Q: What chemical problem does this site on phosphoribosylglycinamide formyltransferase 1 from Idiomarina xiamenensis 10-D-4 pose?

A: A binder must satisfy the backbone hydrogen bonds of an exposed strand while covering hydrophobic helix surfaces bordered by charges. All structures and binding outcomes here are computed, not measured.

Q: The target sequence is MRILTAAFTRHYTGKLLNIHPSLLPKYKGINTHQRALDAGDEEHGVSVHFVTEELDGGPVILQAKIPIFAGDEADDLQQRVHEQEYRIYPLVIRWFCADRLRLVNEQVQLDGQTLGAQGYADE

The starting minibinder, 67 residues long, is DSSNRLALLIELEDQVIIVEVDVETLEVNVLIYDRKSGEMRPMPEEEYKGDPRVIEAIRALLEELSQ

The predicted pose of the binder on its target:
């Protein structure tokens, strides 16, 4: 069974979260760590978002950035991303379960406030 | 019936882990999806119990939903 079809994601609208190892909308899909390295990026990261249609689509709730250092390999980025995933995904999950997150008109609201394109952050 | 269910996805390189929970019963179902083949299967506890991404996500779910 193909669980990640458009029918599945539409069925779960507003009840489906994903954590993706990139600073969305950059690097949708696979192999994100190597793609960031190949592009010469100075930073990388992880995004938690609602899933509405595509796996890596939908509005961002929260992002965390990591640095890319000279000489880094994909495994180095993966480890730094893992450390941020452990920190931010439980936070967003708790918001979600506490009914603090809502998907309204394809935008994320946290405690009734519409978030910007990069989600919740002090910007 | 998914009316009382929510799901969390955890993207790995070539795979996606799916954690489904029934918000009333707190029953958890874990699946793994291979992005290249398109195949999906149950992910047994032996496979995910050593993965802190999955374990911490399940813990957060159950702690909040059981309050």

How do they meet?

A: The binder's first strand pairs with the target's K15 to I19, and its second helix lies across the target's H82 to C97.

Q: What does G38Y do in the binder's fourth strand?

A: Predicted binding is weaker. Glycine grazes target R2, while tyrosine finds no lasting partner. The contacts explain little, though glycine may allow a backbone shape that tyrosine resists.

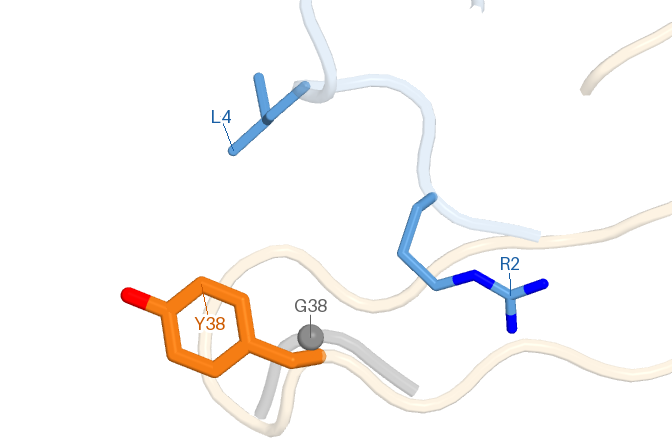
G38Y near target R2 and L4, with the old side chain gray, the new one orange and target residues blue. Here and below, any dashes link polar atoms that lie close in one sampled model; the text counts only contacts that most of the models share.

Q: And A60V, in the second helix?

A: The prediction is essentially unchanged. Valine rests against target P90, I93 and R94 just as alanine does, so the extra bulk seems tolerated but reaches nothing new.

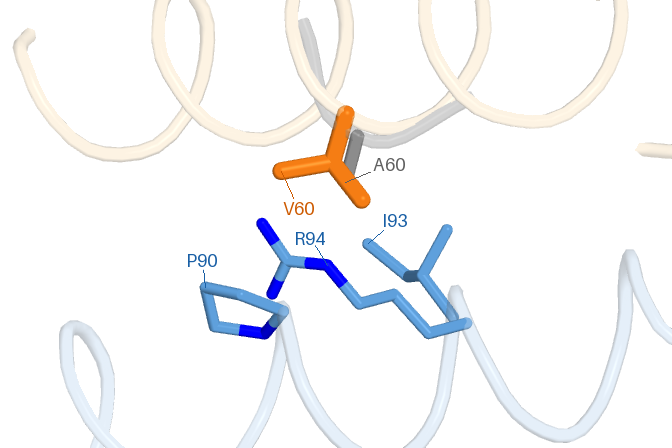
A60V beside target P90, I93 and R94.

Q: What about L9R, in the first strand?

A: It performs about equally in silico. Arginine keeps the backbone pairing and the contacts with target L16 and N18, losing L4 but hydrogen-bonding to N18. Its long aliphatic stem probably substitutes for leucine.

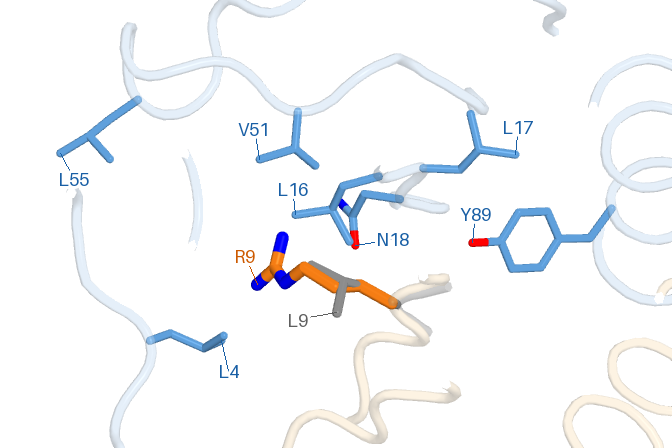
L9R among target L4, L16, L17 and N18.

Q: How does L6K in the first strand fare with E56A in the second helix?

A: The pair brings a predicted gain and becomes the running best. Leucine lies against target K15 and F96. Lysine touches F96 and C97, hydrogen-bonds to the F96 backbone and forms a salt bridge with D99. Binder E56 only brushes target P90, and alanine has no steady contact. Lysine's charge pairing is a plausible cause, but neither mutation is tested alone.

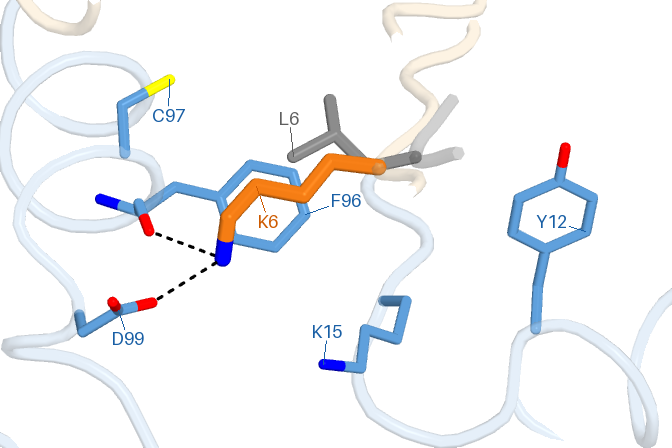
L6K with target K15, F96, C97 and D99.

Q: What follows from E11S, in the first strand?

A: A large predicted loss. Glutamate hydrogen-bonds to target N18 and H20 and lies against both and L55. Serine keeps the N18 bond and gains backbone pairing with I19, but loses H20 and L55. Glutamate's reach apparently outweighs any repulsion from nearby target D56.

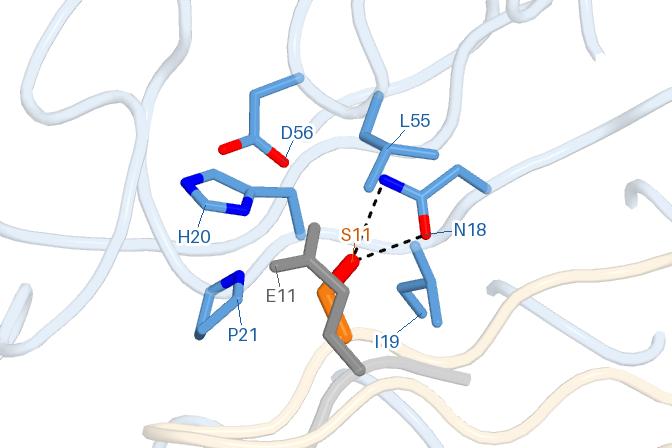
E11S near target N18, I19, H20, L55 and D56.

Q: And R53V, in the second helix?

A: This mutant is more likely to bind, by the model, and becomes the running best. Arginine touches only target Y86 in the preceding design, whereas valine nestles against H82, E85 and Y86. Binder A56 now meets Y86 too, and binder L9 and I10 regain contact with target I19. A compact nonpolar group may let the helix seat more closely.

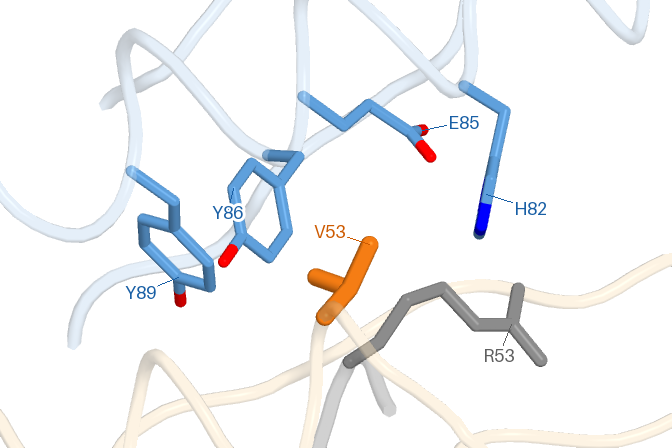
R53V against target H82, E85 and Y86.

Q: What happens when E11S accompanies A60V?

A: The mutant underperforms the running best in silico. Serine touches target H20 but lacks the hydrogen bond to it and the L55 contact. Valine keeps alanine's partners, while binder K6 loses its bonds to target F96 and D99. The earlier single mutants make serine the likelier cause.

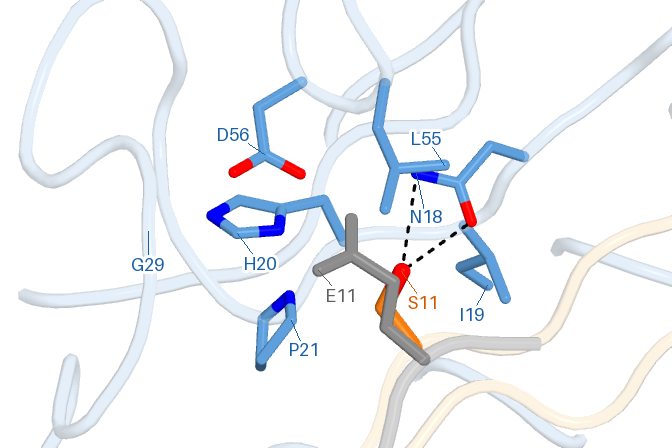
E11S beside target N18, H20 and L55.

Q: What about V16I, in the second strand?

A: Predicted binding holds level. Isoleucine's extra carbon turns a glancing touch on target L55 into real packing, apparently too little to matter, and valine stays.

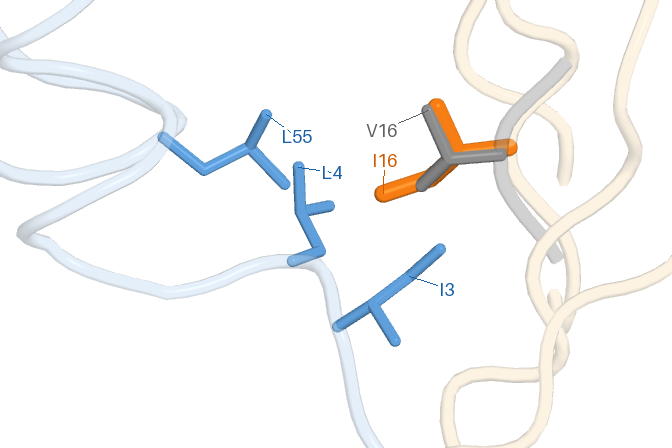
V16I near target I3, L4 and L55.

Q: And R5M in the first strand, with D51E in a loop?

A: The model finds no appreciable difference. Methionine replaces arginine's hydrogen bond to target Y12 with nonpolar contact, which an aromatic ring can also accept. Aspartate only skims target H82, and glutamate has no lasting contact. Neither mutation is kept.

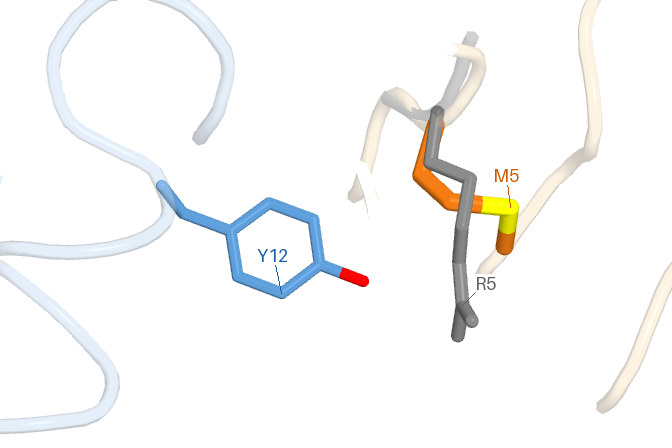
R5M beside target Y12.

Q: How does E11S fare with L31F, in the third strand?

A: Binding is predicted to be weaker. Serine again gives up target H20 and L55, and binder K6 loses its hydrogen bond to target F96. Neither leucine nor phenylalanine at binder position 31 steadily touches the target, so the ring offers no evident compensation.

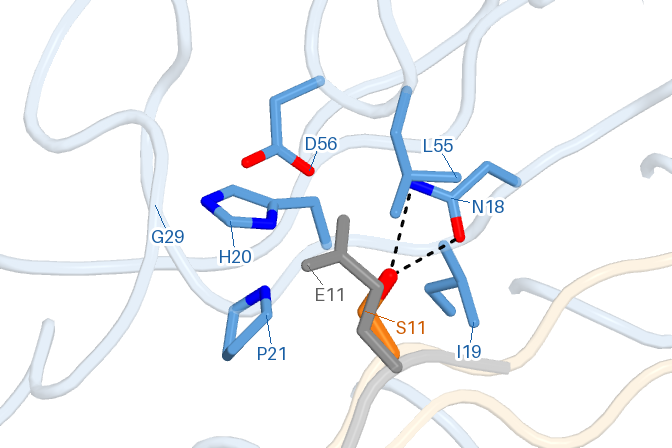
E11S with target N18, I19, H20 and L55.

Q: And E11S with V16I?

A: This combination is less likely to bind, by the model. Isoleucine reaches target L55 and serine bonds to the I19 backbone, but the hydrogen bond to H20 is missing. Since V16I alone is neutral on this design, the loss points to serine.

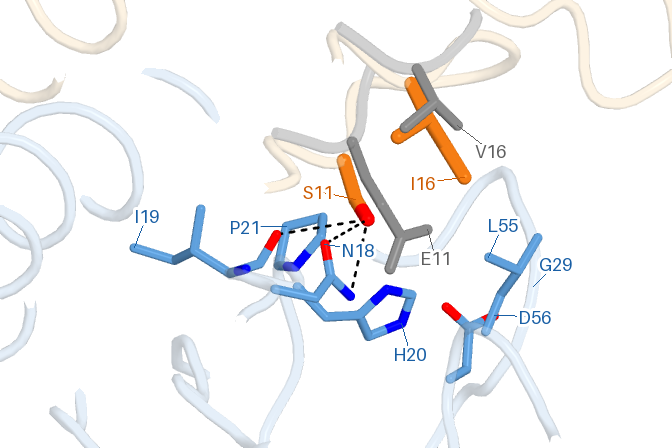
E11S and V16I around target I19, H20 and L55.

Q: What does L8W in the first strand do alongside G38D?

A: Predicted binding is much weaker. Leucine sits among target L17, Y89, I93 and F96, and tryptophan swaps F96 for C97. Binder L9 and I10 lose their hold on target I19, suggesting that the large ring pries the strands apart. Aspartate grazes target R2 much as glycine does, but losing that glycine may also contribute.

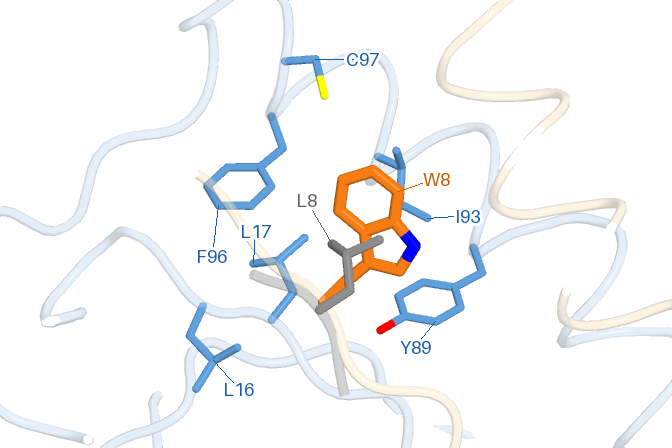
L8W among target L17, Y89, I93, F96 and C97.

Q: What about L9V?

A: It gives a predicted loss. Valine preserves the backbone pairing and touches target N18 and L55, but loses L16. Leucine and arginine both reach L16, so length seems more important here than hydrophobicity alone.

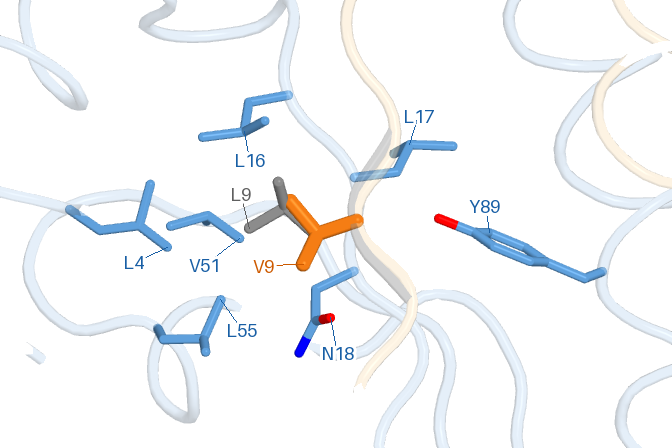
L9V near target L16, N18 and L55.

Q: And L61D, in the second helix?

A: It underperforms badly in silico. Leucine rests on target I93, whereas with aspartate the binder adopts a different pose and this residue merely brushes target F8. Burying a carboxylate against a hydrophobic surface is costly, which could explain the move.

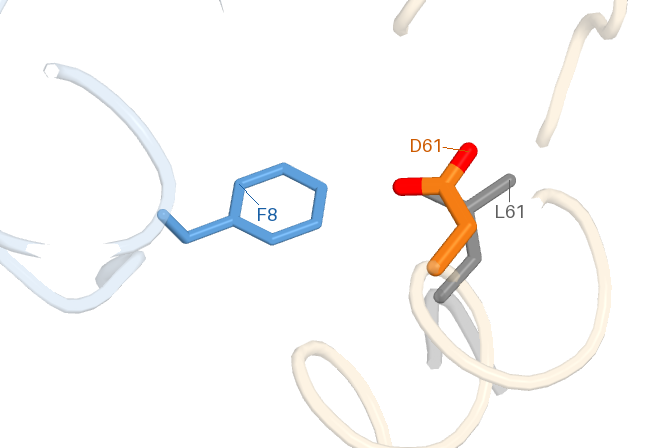
L61D near target F8, with the old binder laid onto the new pose.

Q: How does S2E, in the opening loop, fare with E64Y in the second helix?

A: The predicted loss is large. At binder position 2, glutamate keeps serine's contacts with target H11 and K15. At position 64, glutamate lies along target R94, C97 and A98, while tyrosine retains only C97. That lost coverage, and the lost negative charge near R94, make tyrosine the likelier cause, though it is not isolated.

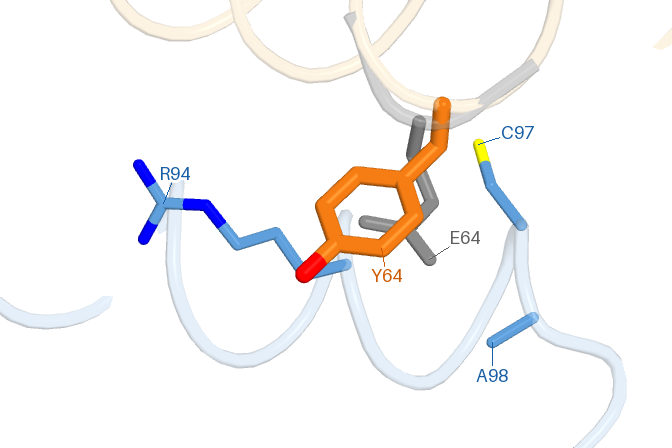
E64Y beside target R94, C97 and A98.

Q: And S2D?

A: Predicted binding is about the same. Aspartate stays against target H11 and hydrogen-bonds to it, while the backbone bond to target K15 disappears. The exchange looks even, and serine stays.

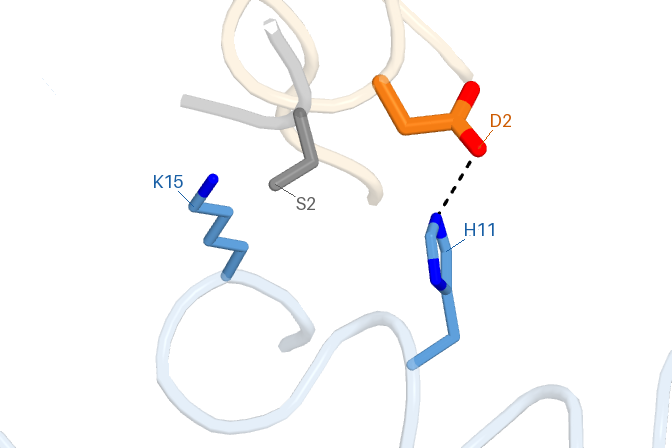
S2D with target H11 and K15.

Q: Which design comes out best overall?

A: The one carrying L6K, R53V and E56A, with much stronger predicted binding than the start and a confidently modelled interface. Its sequence is DSSNRKALLIELEDQVIIVEVDVETLEVNVLIYDRKSGEMRPMPEEEYKGDPVVIAAIRALLEELSQ

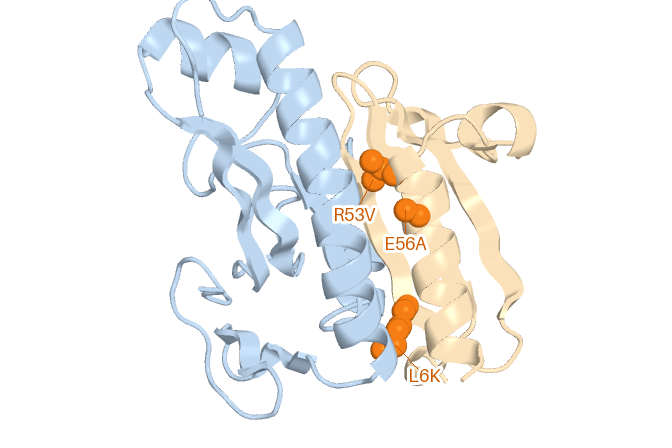
The final complex, with the target pale blue, the binder pale orange and side chains that differ from the start as orange spheres.

Q: What does this target want from a binder?

A: The predictions favor a strand, binder positions 7 to 11, paired with the target's exposed strand. They favor leucine at 8 against target L17 and I93, a side chain at 9 long enough to reach target L16, and glutamate at 11 for target N18 and H20. Lysine at 6, facing target D99, is favored in combination with alanine at 56.

Along the binder's helix, they favor compact valine at 53 against target Y86, alanine or valine at 60, and hydrophobic leucine at 61 on target I93, with glutamates at 63 and 64 beside target R94. They argue against serine at 11, valine at 9, tyrosine at 38 and aspartate at 61 and, less certainly because those mutations come in pairs, against bulky aromatics at 8 and 64.